The target here is a YtkA-like domain-containing protein from the bacterium Silvibacterium bohemicum, and the sequence below may be just one domain of it. The binder is a 63-residue minibinder. Every structure and every outcome described here was computed by a prediction model; nothing was tested at the bench.

Target sequence: MVNASLLLLAEALAMTACHRTRPIDDAGISIQQRITPQPPRVGPASVAIQLSDAAARPVEAVRITVEADMSHPGMSPVFAEARKEKPGDYLATLNLNMGGDWVVLTHVELPGGKKLERQMDLRGVASR
Starting binder sequence: MEELLRFLIRQLEEGKGDHEETYKAYAELWEEAEKGDPELKEKLFEIFRKYRKQFRELYEKNQ

Here is the predicted structure of the unmutated complex.
Amino acid sequence: MVNASLLLLAEALAMTACHRTRPIDDAGISIQQRITPQPPRVGPASVAIQLSDAAARPVEAVRITVEADMSHPGMSPVFAEARKEKPGDYLATLNLNMGGDWVVLTHVELPGGKKLERQMDLRGVASR
Amino acid sequence: MEELLRFLIRQLEEGKGDHEETYKAYAELWEEAEKGDPELKEKLFEIFRKYRKQFRELYEKNQ
């Protein structure tokens, strides 16, 4: 029978109706990344990271580590720790050591021990 | 080479495959793609990005 259970389901769907097109951690935190230079090339690359909540307010992290994994077999990942520029804004420098296609994984540690991860592609890194 | 690609995908989806065999399959497919198969190269990148955590585990276990 259609009753209060159906109404509660509809309300829950409305609460989650803002489905995002990319994976977002269930903590409601948005992780936005911009990598420069574009187009990318071997050498230092700047990773600008913005953390915000659903209300677009800045989110503080305890630590942010950026990992870049090259799709080429046998290549070691590279890592960089991000530094806080201001609340919610962080900057890391990745040293990309080979041309090709990379996947960048951002690891965010929040106060209280919660951990978030965000993946993005970095394709076509140019050799010199 | 289609059978090797299916093997690779099955190993990655199950997550219980032999790490060395899985990595070797990926490397062999990569070598084939480097010979001028851009469609295979695209598929391998899609596999890599989709199963990136499994690939990180492969790297860590081979240290």

In the starting model, two binder helices did the work. Helix 2 lay over a target loop running from Ser71 to Ser76, with Tyr23, Tyr26, Ala27 and Trp30 all touching the target's Pro73. Helix 3 crossed neighboring strands. There, Phe45 and Phe48 sat among Ser71, Asp101 and Val103, while charged residues paired up around them: Glu42 with the target's Arg123, Arg49 with Asp121, and Arg56 with Glu67. Near the end of the helix, Tyr59 reached Ser76 and Pro77.

## Candidate 1: positions 42, 48 and 52

Three replacements on helix 3 came together: glutamate 42 to arginine, phenylalanine 48 to glutamate, and arginine 52 to histidine. Glu42 had a salt bridge with the target's Arg123, Phe48 packed against Asp69, Met70, Ser71 and Val103, and Arg52 lay against Leu105.

The trio was worth a look because it was predicted to impair binding badly, so the working design stayed as it was. The model settled on no reliable placement for the new side chains. One likely factor is charge, since Arg42 would face the target's Arg123, but the three effects can't be separated.

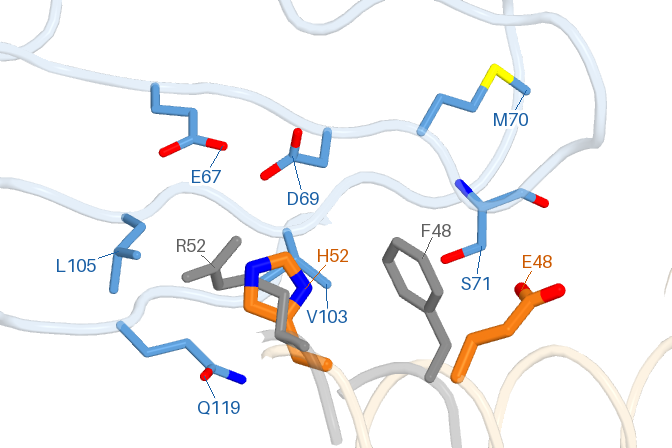
Arginine 52 to histidine and phenylalanine 48 to glutamate, with the old side chains in gray, the new ones in orange and target residues including Asp69, Ser71, Val103 and Leu105 in blue. The close-ups each come from a single predicted structure, whose polar contacts are dashed; the description keeps to bonds found in a majority of the models.

## Candidate 2: position 30

On helix 2, this candidate made one replacement, tryptophan 30 to serine. The tryptophan had covered the target's Ser71, His72 and Pro73.

With this replacement applied to the binder, binding was predicted to go down, and the working design was kept. Ser30 touched only Pro73, and nearby Tyr26 lost its hydrogen bond to the backbone of Ser71. Serine is probably too small to cover this stretch of loop.

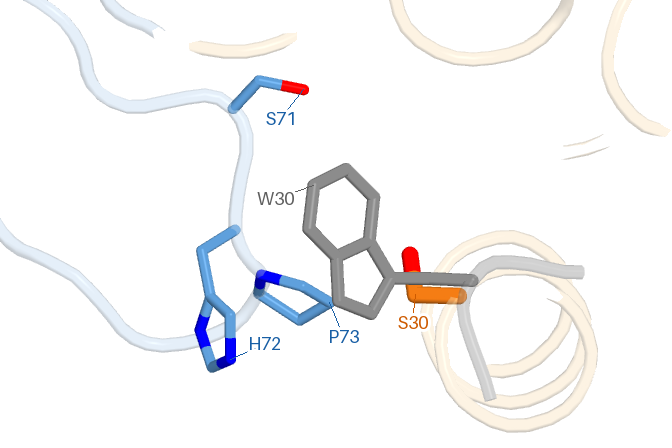
Tryptophan 30 to serine, beside the target's Ser71, His72 and Pro73.

## Candidate 3: positions 45, 49 and 56

Here phenylalanine 45 became arginine, arginine 49 became tyrosine, and arginine 56 became glutamate. Phe45 had packed among Ser71, Asp101, Val103, Asp121 and Arg123. Arg49 had a salt bridge with Asp121, plus a hydrogen bond from its own backbone to Gln119, and Arg56 paired with Glu67.

Against the working design, the three replacements were predicted to leave a much poorer binder, and none was carried forward. The new side chains had no dependable position in the model. Two favorable charge pairs were removed, and Glu56 would sit near the target's Glu67, which plausibly contributed.

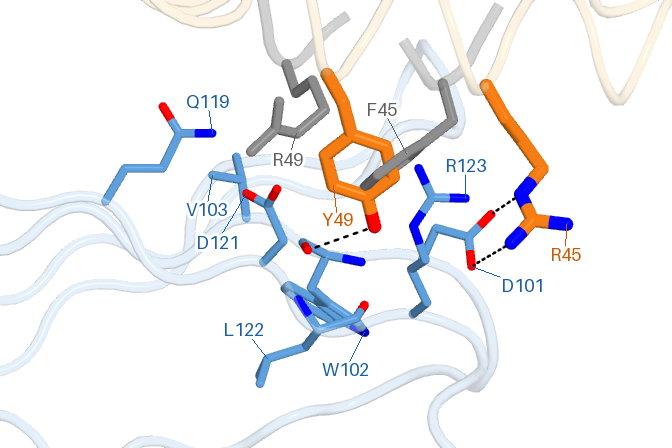
Arginine 49 to tyrosine and phenylalanine 45 to arginine, near the target's Asp101, Val103, Asp121 and Arg123.

## Candidate 4: positions 23, 49 and 52

This set combined tyrosine 23 to alanine, arginine 49 to valine, and arginine 52 to glutamate. Tyr23 had packed on Pro73 and hydrogen-bonded to the backbone of Gly74. Arg49 held Asp121, and Arg52 rested on Leu105.

For this variant, predicted affinity relative to the working design fell sharply, so the working design did not change. Ala23 made no lasting contact, Val49 only grazed Val103 and Gln119, and Glu52 ended up close to the target's Glu67 and Asp69. Repulsion between those negative charges is a reasonable suspect, though not an isolated one.

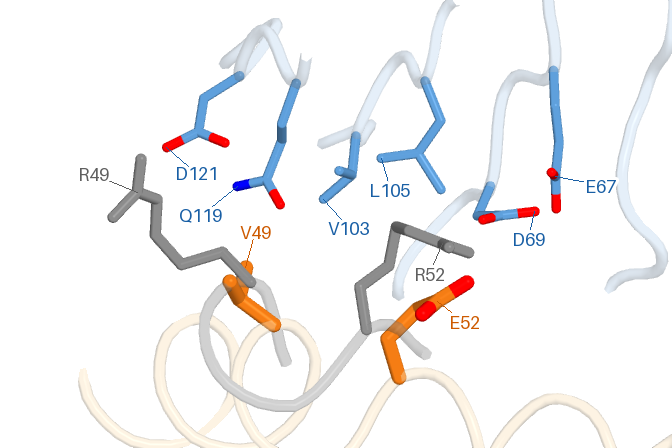
Arginine 52 to glutamate and arginine 49 to valine, near the target's Glu67, Asp69, Leu105 and Asp121.

## Candidate 5: positions 23, 48 and 53

The replacements were tyrosine 23 to histidine, phenylalanine 48 to serine, and lysine 53 to proline. Tyr23 and Phe48 had the loop and strand contacts already described, while Lys53 made only slight contact with Glu117.

The combination was worth a look because it was predicted to impair binding severely; the working design stood. No trustworthy placement emerged for any of the three. Proline tends to disrupt a helix, and position 53 lies within one, so that may have added to the loss of Phe48's bulk.

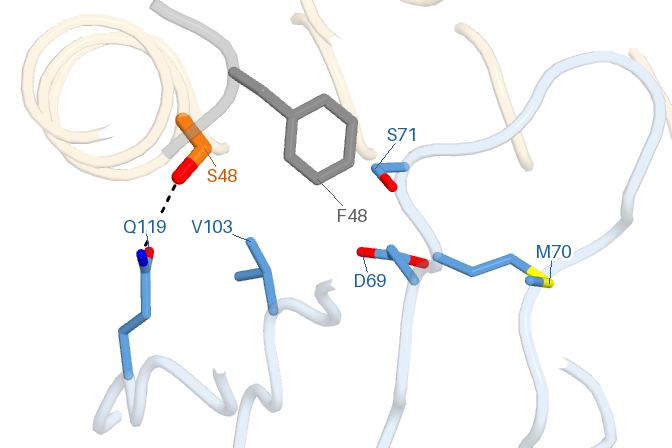
Phenylalanine 48 to serine, near the target's Asp69, Met70, Ser71 and Val103.

## Candidate 6: position 42

Glutamate 42 to lysine was tried alone, changing the residue that formed a salt bridge with the target's Arg123.

Once it was applied, binding was predicted to go down, and glutamate stayed. Lys42 had only a glancing contact with Arg123. Tyr59 and Arg52 picked up new contacts elsewhere, but these apparently didn't compensate. The likely reason is simple: an attractive charge pair became two positive charges.

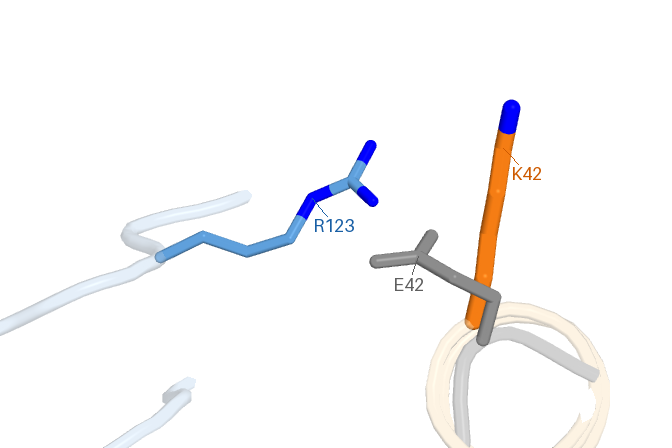
Glutamate 42 to lysine, facing the target's Arg123.

## Candidate 7: position 45

This candidate took phenylalanine 45 to serine, with no other change. The phenylalanine had touched five target residues: Ser71, Asp101, Val103, Asp121 and Arg123.

Against the working design, the replacement was predicted to leave a far poorer binder, so Phe45 remained. Ser45 gained a hydrogen bond to Asp101 but lost the broad packing. That one polar contact probably couldn't stand in for a large aromatic ring.

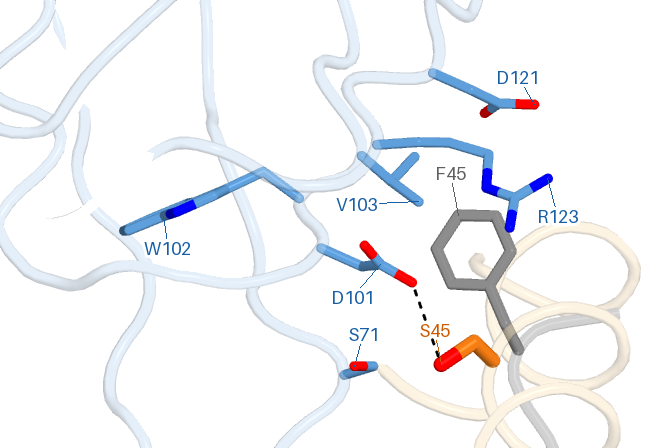
Phenylalanine 45 to serine, among the target's Ser71, Asp101, Val103, Asp121 and Arg123.

## Candidate 8: positions 45, 52 and 59

Phenylalanine 45 to leucine came with arginine 52 to leucine and tyrosine 59 to histidine. Tyr59 had hydrogen-bonded to Ser76 and packed on Ser76 and Pro77; Arg52 had packed on Leu105.

For this variant, predicted affinity relative to the working design stayed about level, and the replacements were not adopted. Leu45 kept only Asp101, while Leu52 reached Asp69, Val103 and Leu105. His59 held on to Ser76. Gains at the nonpolar patch may have offset losses at position 45, but the contacts alone can't settle that.

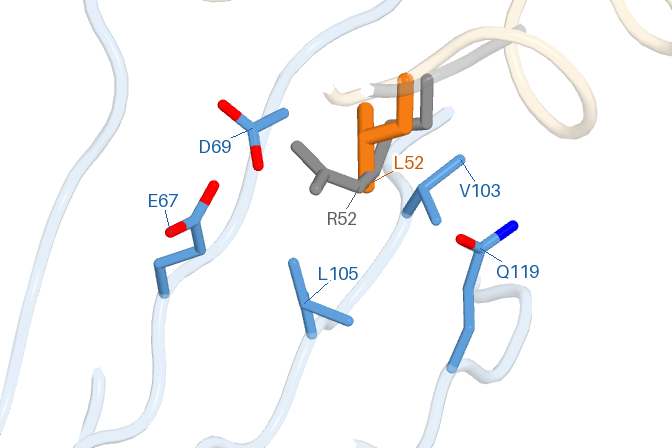
Arginine 52 to leucine, near the target's Asp69, Val103 and Leu105.

## Candidate 9: position 45

Phenylalanine 45 to valine tested a smaller nonpolar side chain in the same five-residue setting.

It was worth a look because it was predicted to impair binding greatly; phenylalanine was retained. Val45 just brushed Ser71. Valine is nonpolar too, so the problem was probably size: it is too short to fill the space.

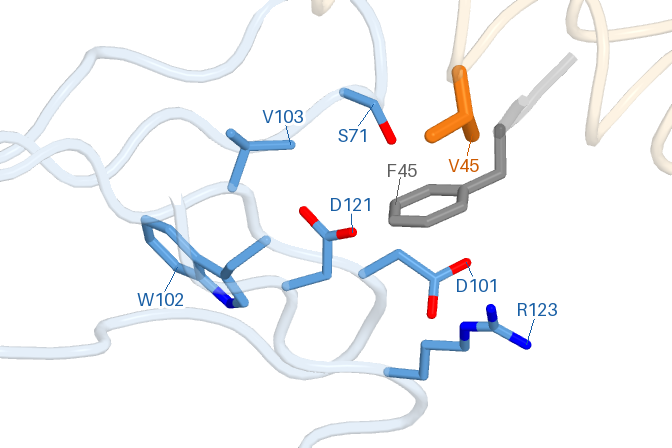
Phenylalanine 45 to valine, among the target's Ser71, Asp101, Val103, Asp121 and Arg123.

## Candidate 10: positions 26, 27 and 30

Three helix 2 replacements came together: tyrosine 26 to histidine, alanine 27 to methionine, and tryptophan 30 to aspartate. All three original residues touched Pro73. Tyr26 also hydrogen-bonded to the backbone of Ser71, and Trp30 covered Ser71 and His72.

With all three applied, binding was predicted to go down steeply, leaving the working design in place. Each new residue still touched Pro73, but the other contacts of Tyr26 and Trp30 vanished, as did Tyr23's hydrogen bond to Gly74. A small charged side chain at position 30 likely covers the loop poorly, though the blame may be shared.

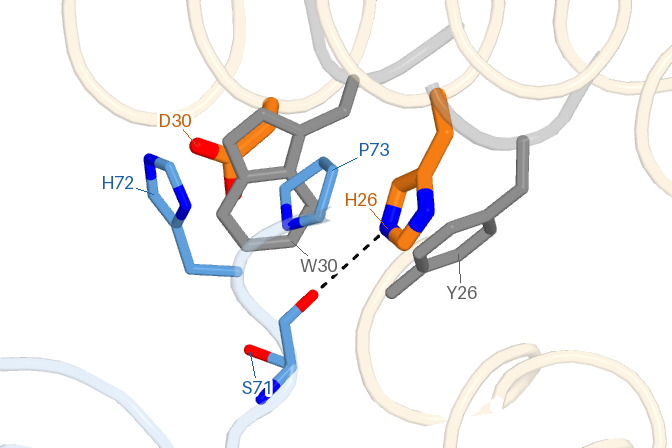
Tryptophan 30 to aspartate and tyrosine 26 to histidine, near the target's Ser71, His72 and Pro73.

## Candidate 11: position 30

Tryptophan 30 to phenylalanine swapped one aromatic residue for a smaller one over Ser71, His72 and Pro73.

Against the working design, it was predicted to leave a better binder, and Phe30 was carried forward. The new ring packed on His72 and Pro73 but no longer on Ser71. The contacts therefore don't explain the gain; they show only that an aromatic side chain still covered the proline.

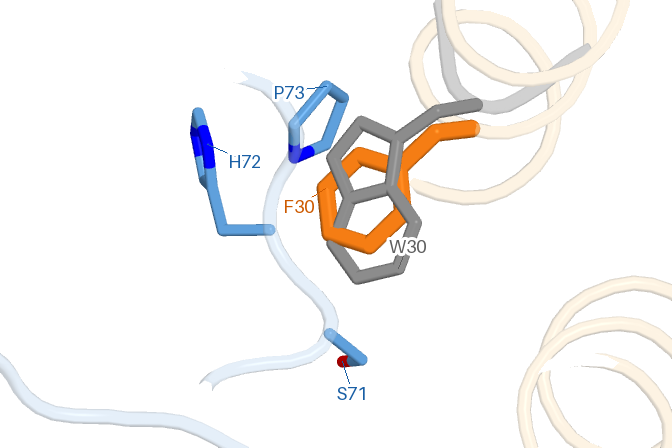
Tryptophan 30 to phenylalanine, beside the target's Ser71, His72 and Pro73.

## Candidate 12: position 59

Tyrosine 59 to phenylalanine removed a single hydroxyl group. In the working design, Tyr59 hydrogen-bonded to Ser76 and packed along Gly74, Met75, Ser76 and Pro77.

For this variant, predicted affinity rose relative to the working design, and Phe59 joined Phe30. The ring now lay on Ser71, His72, Pro73 and Gly74, and Tyr23 also packed on Gly74. Trading the hydrogen bond for more contact with the center of the loop may account for the gain.

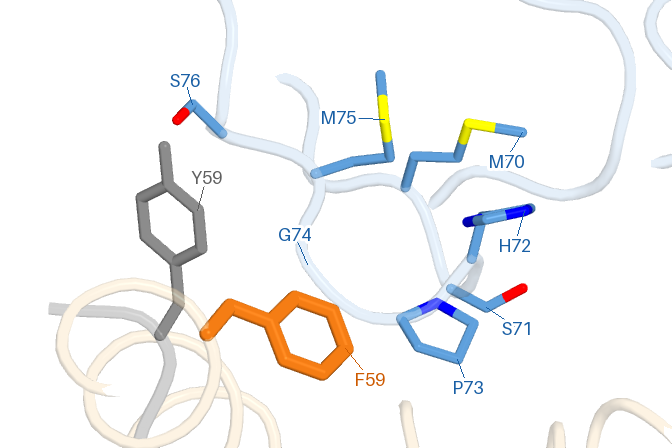
Tyrosine 59 to phenylalanine, along the target loop from Ser71 to Ser76.

## Candidate 13: position 59

Next, the new phenylalanine 59 was changed to isoleucine, putting its contacts with Ser71, His72, Pro73 and Gly74 at stake.

The replacement was worth a look because it was predicted to impair binding heavily; Phe59 stayed. Ile59 had only a faint contact with Met75, and Tyr23 lost its packing on Gly74. Isoleucine is nonpolar but lacks a ring, which suggests that the reach of an aromatic side chain matters here.

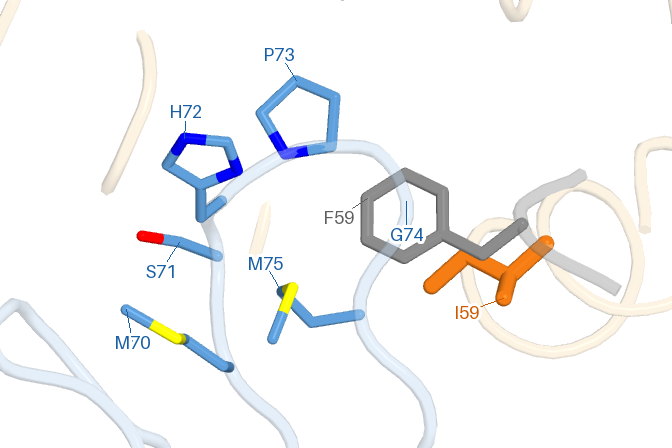
Phenylalanine 59 to isoleucine, near the target's Ser71, His72, Pro73, Gly74 and Met75.

## Candidate 14: positions 30, 52 and 53

This candidate joined phenylalanine 30 to tyrosine, arginine 52 to isoleucine, and lysine 53 to histidine. Phe30 covered His72 and Pro73. Arg52 had salt bridges with Glu67, Asp69 and Glu117 and packed on Asp69 and Leu105, while Lys53 had no stable contact.

With the set applied, binding was predicted to go up, and all three replacements were carried forward. Tyr30 regained Ser71, Ile52 packed on Asp69, Val103 and Leu105, and His53 hydrogen-bonded to Glu117. Nonpolar contact at position 52 may have outweighed the lost salt bridges, but no single replacement can claim the gain.

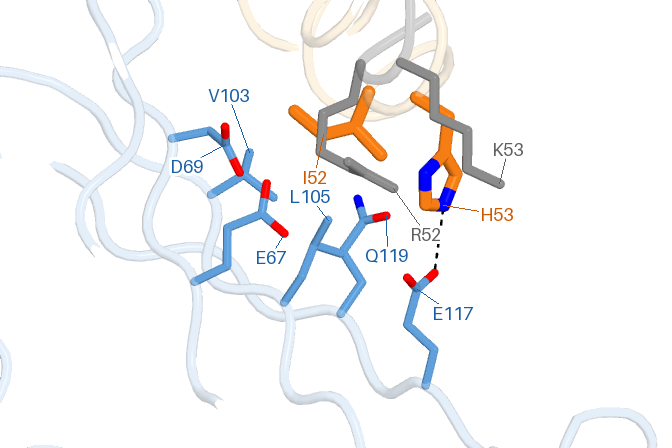
Arginine 52 to isoleucine and lysine 53 to histidine, near the target's Asp69, Val103, Leu105 and Glu117.

## Candidate 15: position 48

Phenylalanine 48 to glutamate was now tried alone, where the ring packed on Asp69, Met70, Ser71 and Val103.

Against the working design, it was predicted to leave a far poorer binder, so the phenylalanine was kept. Glu48 formed hydrogen bonds with Ser71 and still touched Val103, but contact with Asp69 and Met70 was gone, and Phe59 lost His72 and Pro73. A charged side chain is probably a poor substitute for a nonpolar ring in this spot.

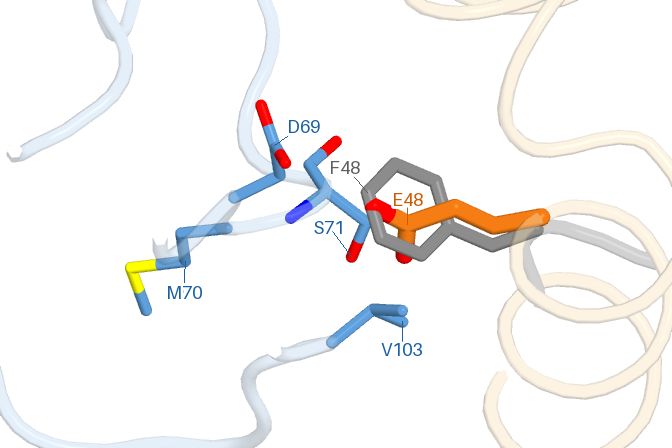
Phenylalanine 48 to glutamate, near the target's Asp69, Met70, Ser71 and Val103.

## Candidate 16: position 56

Arginine 56 to methionine replaced a residue that packed on Glu67 and Asp69 and formed a salt bridge with Glu67.

For this variant, predicted affinity stayed about level with the working design, and Arg56 was kept. Met56 packed on Leu105 instead. New nonpolar contact may have roughly balanced the lost charge pair.

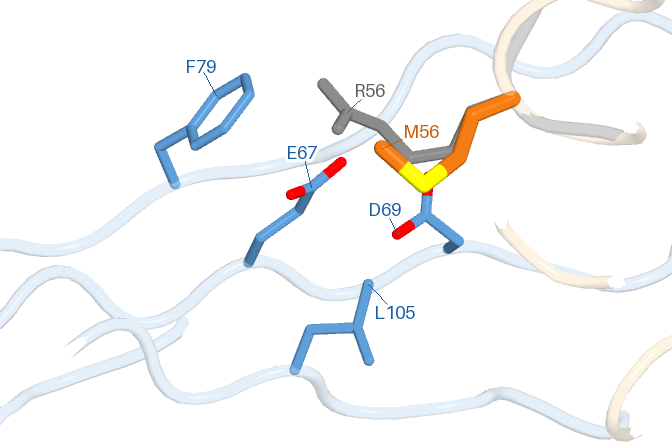
Arginine 56 to methionine, near the target's Glu67, Asp69 and Leu105.

## What this target wants from a binder

The best design overall was the one from candidate 14, predicted to bind far better than the start. It carries tyrosine 30, isoleucine 52, histidine 53 and phenylalanine 59.

Final binder sequence: MEELLRFLIRQLEEGKGDHEETYKAYAELYEEAEKGDPELKEKLFEIFRKYIHQFRELFEKNQ

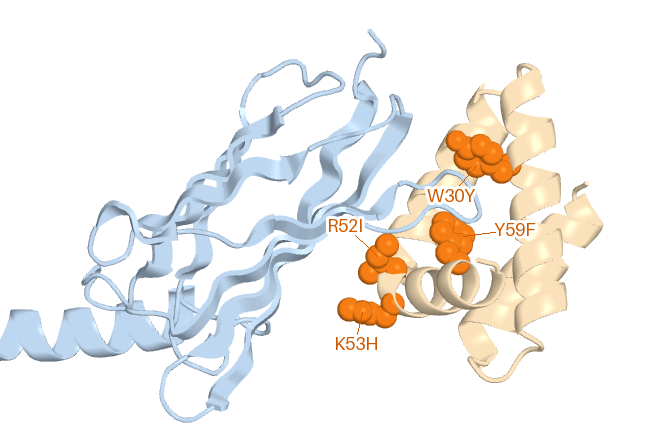
The whole final complex, with the target in pale blue, the binder in pale orange and the side chains that differ from the start as orange spheres.

The predictions favor aromatic side chains over the Ser71 to Gly74 loop. At position 30, phenylalanine improved on tryptophan, and tyrosine also did well in a combination, while serine did poorly. At position 59, phenylalanine was best and isoleucine cost a great deal; histidine appeared only in a mixed set that broke even. Tyr23 and Tyr26 look worth keeping, though they were changed only alongside other residues.

On the strands, phenylalanine is favored at 45 and 48. Serine and valine failed at 45, and leucine was tolerated only in company; at 48, glutamate alone was very costly.

Around these rings, charge should complement the target. Glutamate at 42 suits Arg123, and lysine there was worse. Arginine at 49 suits Asp121, though it was never tested alone. Position 56 is more forgiving, accepting arginine or methionine about equally. Position 52 seems to welcome a nonpolar side chain near Val103 and Leu105, and histidine at 53 can reach Glu117, but both lessons rest on combinations. What to avoid is small or charged residues in place of the key rings, and negative charge facing Glu67 and Asp69.